# Fitting an antibody to an ASCH domain

The surface this antibody Fv covers spans a β-strand, a neighbouring helical stretch and nearby loops, mixing charged side chains, hydrophobic ones and exposed backbone. It belongs to an ASCH domain-containing protein from the Patescibacteria group.

Target sequence: MTKTHTVSIREVDRKFFKAIKDGTKITETRAATEKYRAIKEGDILDFVCGKDHVQKKVVGVKLFRTVEEMAGELGIKQIMPFVNSLEEMKQIYYSFPNYKEKIEEFGLVVFELE

Starting Fv: VH: EVKLEESGGGLVQPGGSMKLSCVASRFNIDGNIMNWVRQSPEKGLEWVAQIKHEDVGYATHYAESVKGRFTISRDDSKSSVYLQMNNLRAEDTGIYYCTGRTFRNWGQGTLVTVSA VL: DIVMTQAAPSVPVTPGESVSISCRSSKSLVDSMGQQELYWFLQRPGQSPQLLIYRASTRRSGVPDRFSGSGSGTAFTLRISRVEAEDVGVYYCMQKLQTPYTFGAGTKLELK

A model of the two together, with the target as the first chain:
């Protein structure tokens, strides 16, 4: 059964929202908490930044143990356009509340988007 | 809609060389892992080669049967992947497909025939 | 290299019947997150392979729910309930746990 899930993007991250909207960012990644593990291929992600919305269909889901493993498979640009190093990517993830601990406990999930 | 299109196949003599191309449209291969897979009636589907992205130095991997003879490469500015095939053998005959990291999108294939 | 075995080269079927196609791997396909890196493809005559099921049991979007995948470790099954004429073709399993990625020899589904 197809479900729609709201995915919030912080205003400081609006450039990633715009990249999702214009199709240049074709993946979304999150710590693989129960909320995000419930999202399945075929579901819709409703990305929200401020009052702006864009919907994308999930066309693939994969789990990774670590940021390093994920970046090694997908590439940094695929995950975070405008980011040029693994260290910068990690700093962005760790800017979210408790994300280092969440990633260590749950791993990461990647959603491929259309 | 994602589209992959292979080209460059044809008839070649044993010991010869050939270069295959795969062009992606509406699919950004920048940062994506790309693969070549071939198919013959005798062996079925056989993964041939993989090229990763810039963050890992475009690392490559090859099936043992082609290592040292085939070279995979990419040009992200042209959304293209290539397979340079040298010292071709009869057993390299088959349809060659390109496909991405997730094996969801495949081209139509290009036929390579290695025959005296 | 991980060897993938599809013991049945063909399976005859009458439309409306259910059928199962087996695949075994020479080693466990469980990854570090507990996912089964086993993939199922259908190749219809004259067409490129198309992905049906990824990571053993997850249907690709748009694949009818009469297709289901199951199994774990080294033994996997693709089940097709209420087979339709358009299901005819060759079914391949593939492991994506490690390079070289390897395919089974294929199982042809054909009408009686």
């Amino acid at each position: 059964m197809t479900k729609t899930h709201t995915v919030s993007i912080r205003e400081v991250d609006r450039k990633f929202f715009k990249a999702i909207k214009d199709g240049t960012k074709i993946t979304e990644t999150r710590a693989a908490t129960e909320k995000y593990r419930a999202i399945k291929e075929g579901d819709i992600l409703d990305f929200v930044c401020g009052k702006d919305h864009v919907q994308k269909k999930v066309v693939g889901v994969k789990l990774f143990r670590t940021v390093e493993e994920m970046a090694g498979e997908l590439g940094i640009k695929q995950i975070m356009p405008f980011v040029n190093s693994l260290e910068e990517m990690k700093q962005i993830y760790y800017s979210f509340p408790n994300y280092k601990e969440k990633i260590e406990e749950f791993g990461l999930v990647v959603f491929e988007l259309e | 809609e994602v589209k992959l299109e292979e080209s460059g196949g044809g008839l070649v003599q044993p010991g010869g060389s050939m270069k295959l191309s795969c062009v992606a449209s509406r699919f950004n291969i920048d940062g994506n892992i790309m693969n070549w897979v071939r198919q013959s009636p005798e062996k079925g589907l056989e993964w041939v080669a993989q090229i990763k992205h810039e963050d890992v130095g475009y690392a490559t991997h090859y099936a043992e049967s082609v290592k040292g003879r085939f070279t995979i490469s990419r040009d992200d500015s042209k959304s293209s992947v290539y397979l340079q095939m040298n010292n071709l053998r009869a057993e390299d005959t088959g349809i060659y497909y390109c496909t991405g990291r997730t094996f969801r999108n495949w081209g139509q294939g290009t036929l390579v025939t290695v025959s005296a | 290299d991980i060897v993938m075995t599809q013991a049945a080269p063909s399976v005859p079927v009458t439309p409306g019947e259910s059928v199962s196609i087996s695949c075994r791997s020479s080693k466990s396909l469980v990854d570090s997150m507990g996912q089964q890196e086993l993939y199922w493809f259908l190749q219809r005559p004259g067409q490129s392979p198309q992905l049906l099921i990824y990571r053993a049991s997850t249907r690709r979007s748009g694949v009818p729910d009469r297709f289901s995948g199951s199994g774990s470790g080294t033994a996997f099954t693709l089940r097709i309930s209420r087979v339709e004429a358009e299901d005819v073709g060759v079914y391949y399993c593939m492991q994506k746990l490690q390079t070289p990625y390897t395919f089974g020899a294929g199982t042809k589904l054909e009408l009686k």

Every structure and binding outcome here is predicted from models of the two proteins together, and none is measured. Binder residues are marked VH or VL, and numbering runs sequentially along each chain. Each variant is compared with the parent sequence, the best design up to that point. The first parent is the starting Fv, which has no reliable placement on the target.

## Variant 1

What happens with VH Gly31→Asn in CDR-H1 and VL Ser61→Leu in CDR-L2?

Prediction: The variant outperforms the parent sequence in silico. It takes up a defined position, with VH Asn31 against target Gln78, while VL Leu61 touches target Glu41 and hydrogen-bonds to it through the VL backbone. Neither replacement can be credited separately, and both carry forward.

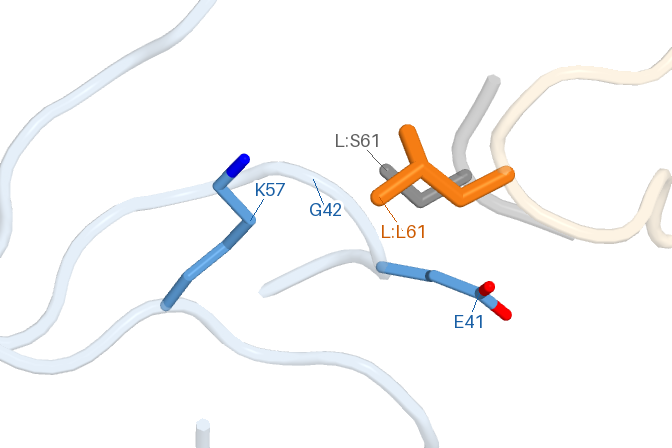
VL Ser61→Leu near target Glu41, Gly42 and Lys57, with the old side chain gray, the new one orange and target residues blue. Only one of the repeated predictions is pictured each time, with dashes for its possible hydrogen bonds; some don't hold up in repeat predictions, and the text doesn't count them.

## Variant 2

How does VH Arg101→Tyr fare in CDR-H3?

Prediction: It underperforms by a wide margin in silico and is dropped. The arginine lies against target Glu73 and Leu74 and forms salt bridges with Glu73 and Glu112. With tyrosine, the Fv has no dependable placement, probably because a neutral ring cannot pair with those carboxylates in the same way.

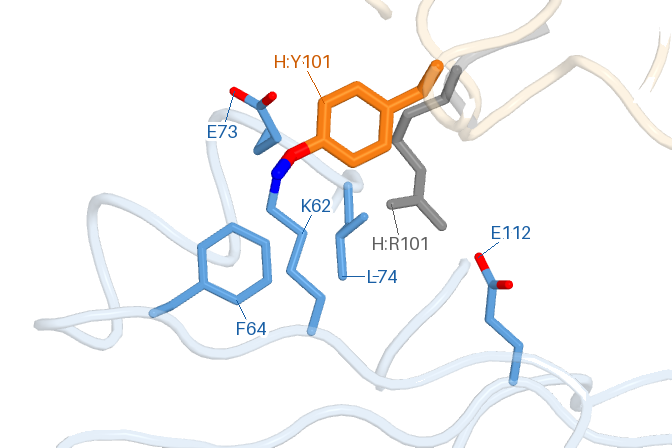
VH Arg101→Tyr beside target Glu73, Leu74 and Glu112.

## Variant 3

What about VH Arg101→Glu?

Prediction: This also underperforms severely in silico, so arginine stays. The salt-bridged arrangement gives way to an uncertain one, plausibly because target Glu73 and Glu112 repel the added negative charge.

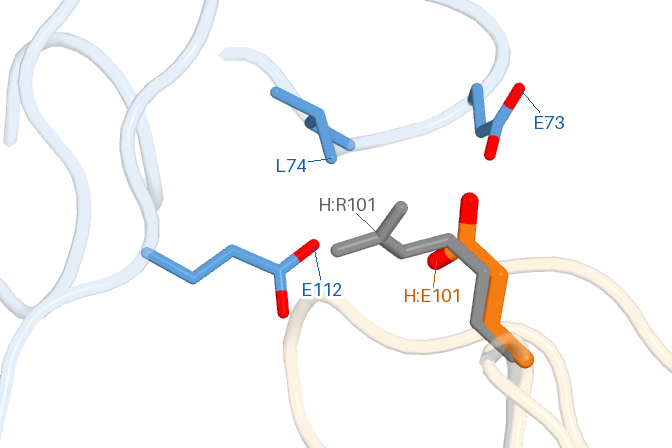
VH Arg101→Glu overlaid on the parent's pose, with target Glu73, Leu74 and Glu112.

## Variant 4

What follows from pairing VH Asn31→Glu with VH Arg101→Lys?

Prediction: The pair roughly matches the parent sequence in silico and is not adopted. VH Lys101 keeps both salt bridges, suggesting that positive charge is the main requirement, but loses contact with target Leu74. VH Glu31 gives up target Gln78. Meanwhile VH Ile29 settles against target Leu74, Gln78 and Glu112, which may compensate.

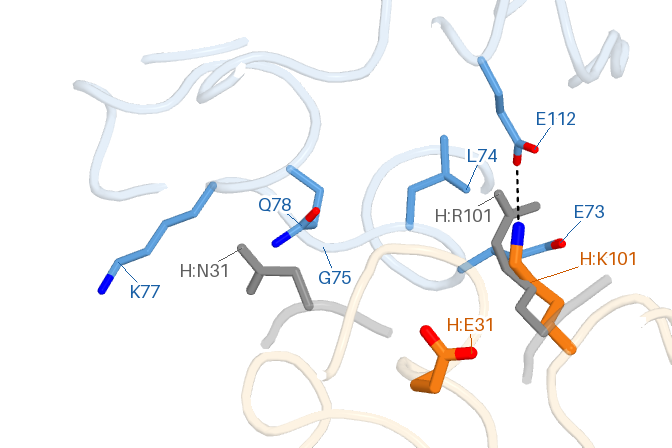
VH Arg101→Lys and VH Asn31→Glu with target Glu73, Leu74, Gln78 and Glu112.

## Variant 5

How do VH Asn31→Tyr and, in CDR-H2, VH Val56→Lys affect the design?

Prediction: Together they greatly underperform in silico and are discarded. In the parent, VH Asn31 rests on target Gln78 and VH Val56 only grazes target Gly72. The variant cannot be placed with confidence, and these modest contacts do not explain why.

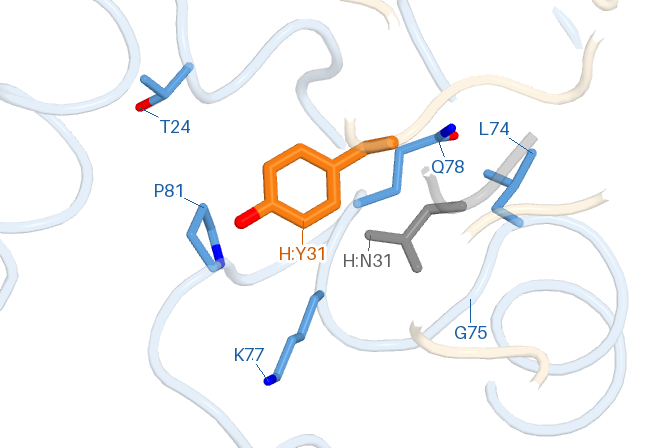
VH Asn31→Tyr near target Leu74, Lys77 and Gln78.

## Variant 6

What if VH Arg101→Lys comes with VL Met33→Glu in CDR-L1?

Prediction: In silico, this combination underperforms heavily, and the parent stands. VL Met33 normally nestles against target Leu63, Phe64 and Arg65, whereas the variant finds no convincing position. Because VH Lys101 preserves the salt bridges in variant 4, suspicion falls on putting a carboxylate against this partly hydrophobic patch.

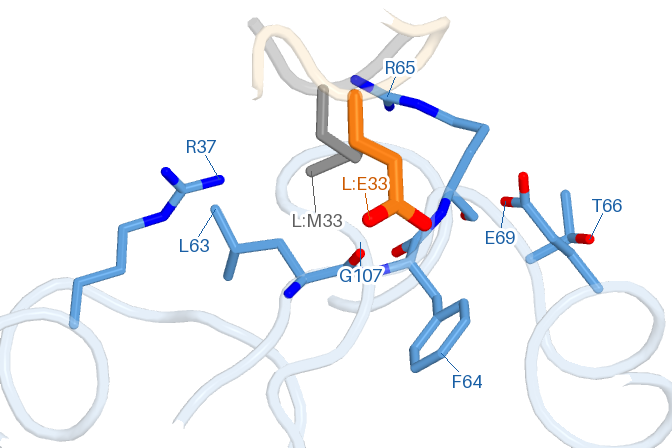
VL Met33→Glu overlaid on the parent's pose, with target Leu63, Phe64 and Arg65.

## Variant 7

What does VL Met33→Gln do on its own?

Prediction: It sharply underperforms the parent sequence in silico, so methionine remains. Glutamine is neutral and similar in length, yet the modeled complex loses its defined arrangement. The patch at target Leu63, Phe64 and Arg65 appears to prefer a nonpolar partner to an amide that is costly to pull out of water.

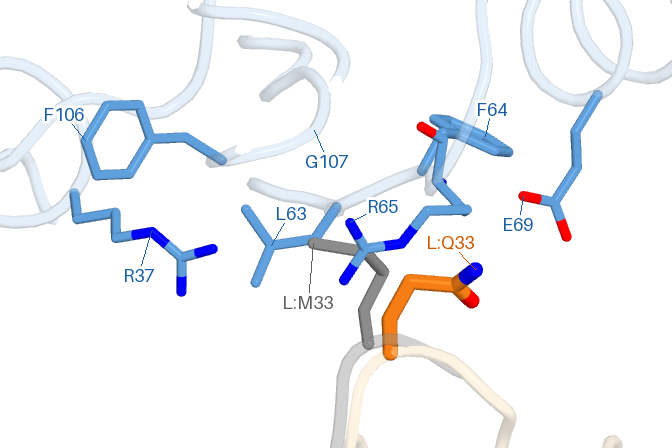
VL Met33→Gln overlaid on the parent's pose, with target Leu63, Phe64 and Arg65.

## Variant 8

How does VH Thr102→Phe in CDR-H3 fare alongside VL Met33→Val?

Prediction: The variant underperforms drastically in silico and is set aside. Its placement becomes uncertain. Valine may be too short to span methionine's patch, or phenylalanine may crowd the spot where VH Thr102 just brushes target Glu112. This pairing cannot separate the two.

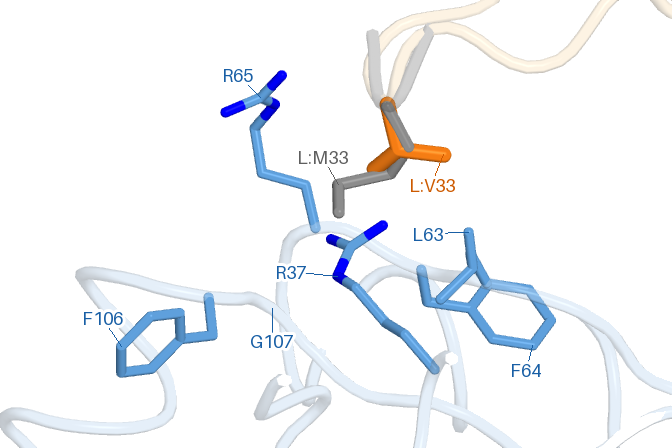
VL Met33→Val facing target Leu63, Phe64 and Arg65.

## Variant 9

What is the effect of VH Lys52→Arg in CDR-H2?

Prediction: Arginine outperforms lysine by a large margin in silico and joins the parent sequence. Lysine hardly reaches target Gly72, whereas arginine hydrogen-bonds to its backbone. The charge is unchanged, so the reach and geometry of the guanidinium group probably matter. Elsewhere, VH Ile29 gains packing against target Ile26, Leu74 and Gln78, while VH Asn31 leaves target Gln78.

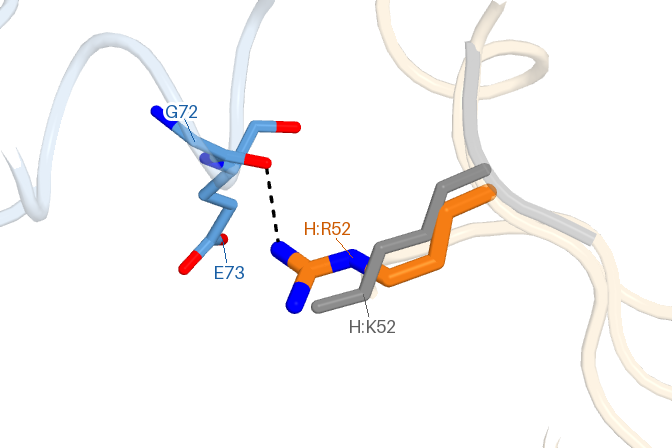
VH Lys52→Arg beside target Gly72 and Glu73.

## Variant 10

What comes of VL Arg55→Leu in CDR-L2?

Prediction: The replacement outperforms in silico and is kept. Arginine hydrogen-bonds to the backbone of target Val61 but holds its positive charge close to target Lys62. Leucine still lies against Lys62, presumably without the repulsion, and VL Tyr54 takes over the backbone bond. Target Lys77 also gains a salt bridge with VH Glu54 and contact with VH Asn31, although VH Ile29 loses its recent packing.

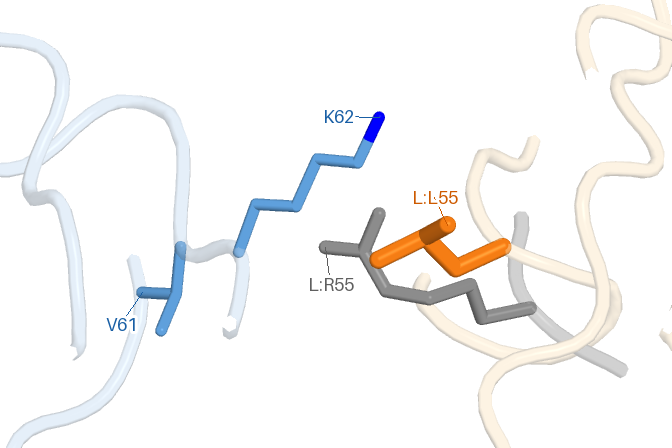
VL Arg55→Leu beside target Val61 and Lys62.

## Variant 11

Where do VH Asn32→Gln in CDR-H1 and the reversion VL Leu61→Ser lead?

Prediction: They outperform the parent sequence in silico, and both carry forward. VL Ser61 keeps the contacts with target Glu41 and trades leucine's packing against target Gly42 and Lys57 for a hydrogen bond to Lys57. VH Gln32, like the asparagine, only skims target Ile26. Elsewhere, VH Asp30 and VH His53 gain hydrogen bonds to target Gln78 and Ala71 respectively, so the benefit may be partly indirect and could come from either replacement.

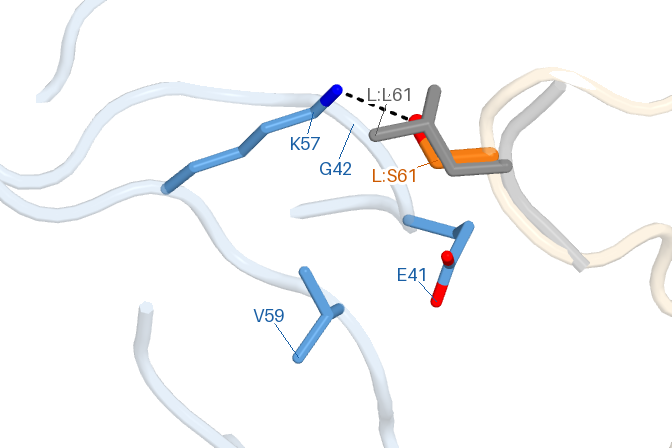
VL Leu61→Ser near target Glu41, Gly42 and Lys57.

## Variant 12

What happens when VL Met33→Glu accompanies VL Lys96→Gln in CDR-L3?

Prediction: The variant strongly underperforms in silico and is rejected. VL Glu33 still touches methionine's patch, but VL Gln96 loses the salt bridge to target Glu73. The Fv shifts, and the VH hydrogen bonds gained in variant 11 disappear. Removing a like charge near target Lys62 apparently cannot offset the combined cost.

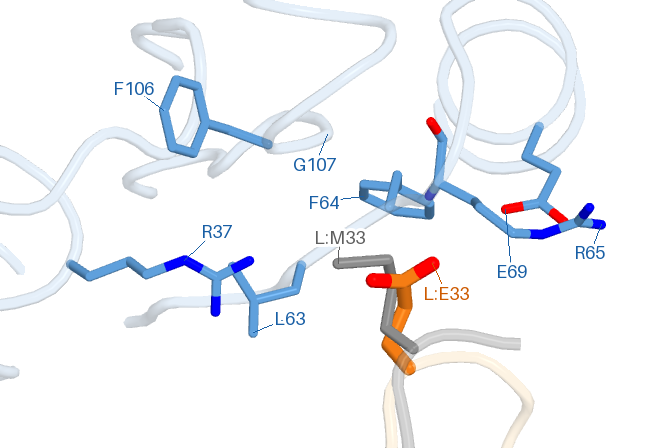
VL Met33→Glu with target Leu63, Phe64 and Arg65.

## Variant 13

How does VH Thr102→Arg compare?

Prediction: It runs about level with the parent sequence in silico, and threonine stays. Arginine turns a glancing contact with target Glu112 into packing and hydrogen-bonds to the backbone of target Val59. However, VH Arg101 loses its salt bridge to target Glu73, and VH Asp55 its packing against target Gly75, so gains and losses may cancel.

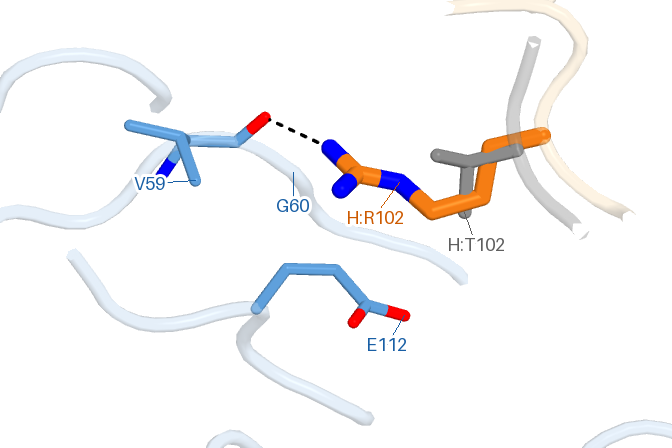
VH Thr102→Arg near target Val59, Gly60 and Glu112.

## Variant 14

What results from VH Asn31→His together with VH Arg101→Glu?

Prediction: The pair underperforms by a long way in silico, and neither is retained. VH His31 loses asparagine's contact with target Lys77. VH Glu101 forfeits both salt bridges and brings negative charge close to target Glu73. Given variant 3, this charge reversal is the likelier cause.

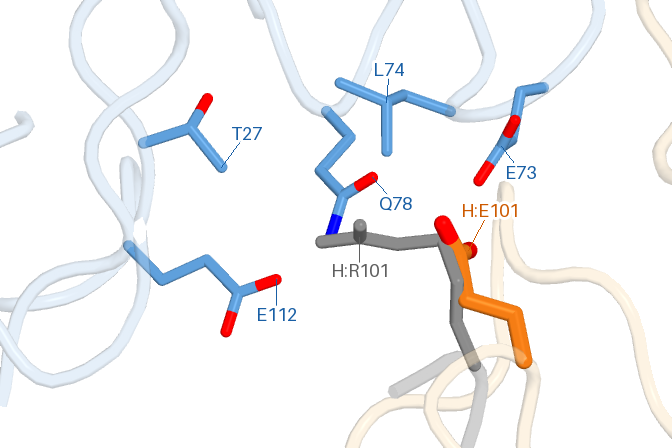
VH Arg101→Glu among target Glu73, Leu74 and Glu112.

## Variant 15

How does the design respond to VH Asp55→Gly in CDR-H2 plus VL Ser61→Arg?

Prediction: In silico it greatly underperforms, leaving the parent unchanged. Glycine gives up aspartate's packing against target Gly75 and Ile76 and its hydrogen bond to the Ile76 backbone. VL Arg61 gains a salt bridge with target Glu114 but replaces the hydrogen bond to target Lys57 with a close approach of like charges. Either replacement could be responsible.

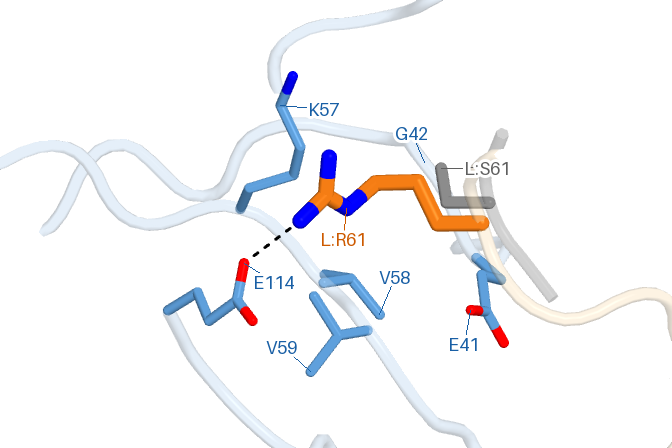
VL Ser61→Arg near target Glu41, Lys57 and Glu114.

## The resulting design

Variant 11 is the best overall. It far outperforms the starting Fv in silico and has a confidently modeled interface. It carries VH Gly31→Asn, VH Asn32→Gln, VH Lys52→Arg and VL Arg55→Leu, with VL Ser61 restored.

Final Fv: VH: EVKLEESGGGLVQPGGSMKLSCVASRFNIDNQIMNWVRQSPEKGLEWVAQIRHEDVGYATHYAESVKGRFTISRDDSKSSVYLQMNNLRAEDTGIYYCTGRTFRNWGQGTLVTVSA VL: DIVMTQAAPSVPVTPGESVSISCRSSKSLVDSMGQQELYWFLQRPGQSPQLLIYLASTRRSGVPDRFSGSGSGTAFTLRISRVEAEDVGVYYCMQKLQTPYTFGAGTKLELK

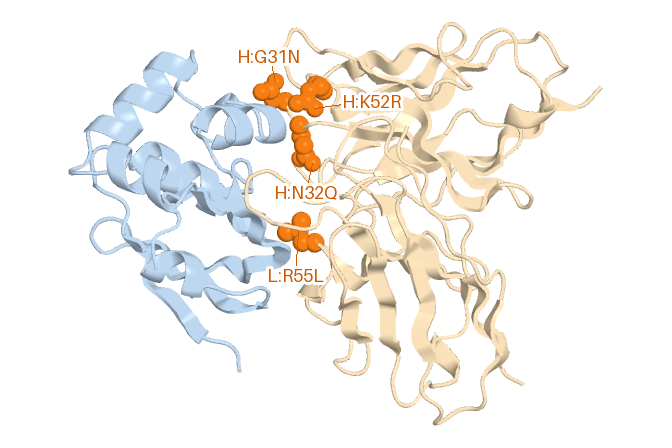
The whole final complex, with the target pale blue, the binder pale orange and side chains that differ from the start as orange spheres.

## What this target wants

The predictions favor a positive side chain at VH 101, bridging target Glu73 and Glu112, with VL Lys96 also pairing with Glu73. They favor flexible, nonpolar methionine at VL 33, against target Leu63, Phe64 and Arg65. Along the target backbone from Ala71 to Ile76, they favor hydrogen bonds from CDR-H2, most clearly from VH Arg52, accompanied by VH His53 and VH Asp55.

Near the target's Lys62, uncharged leucine is preferred to arginine at VL 55. Small, polar serine appears to suit VL 61 beside target Glu41 and Lys57, although that evidence, like the case for VH Asn31 and VH Gln32, comes only from paired replacements.

The models argue against glutamate or tyrosine at VH 101, polar side chains at VL 33 and, less certainly, removing the side chain at VH 55. They also suggest that a new contact brings little when an established salt bridge is lost along the way.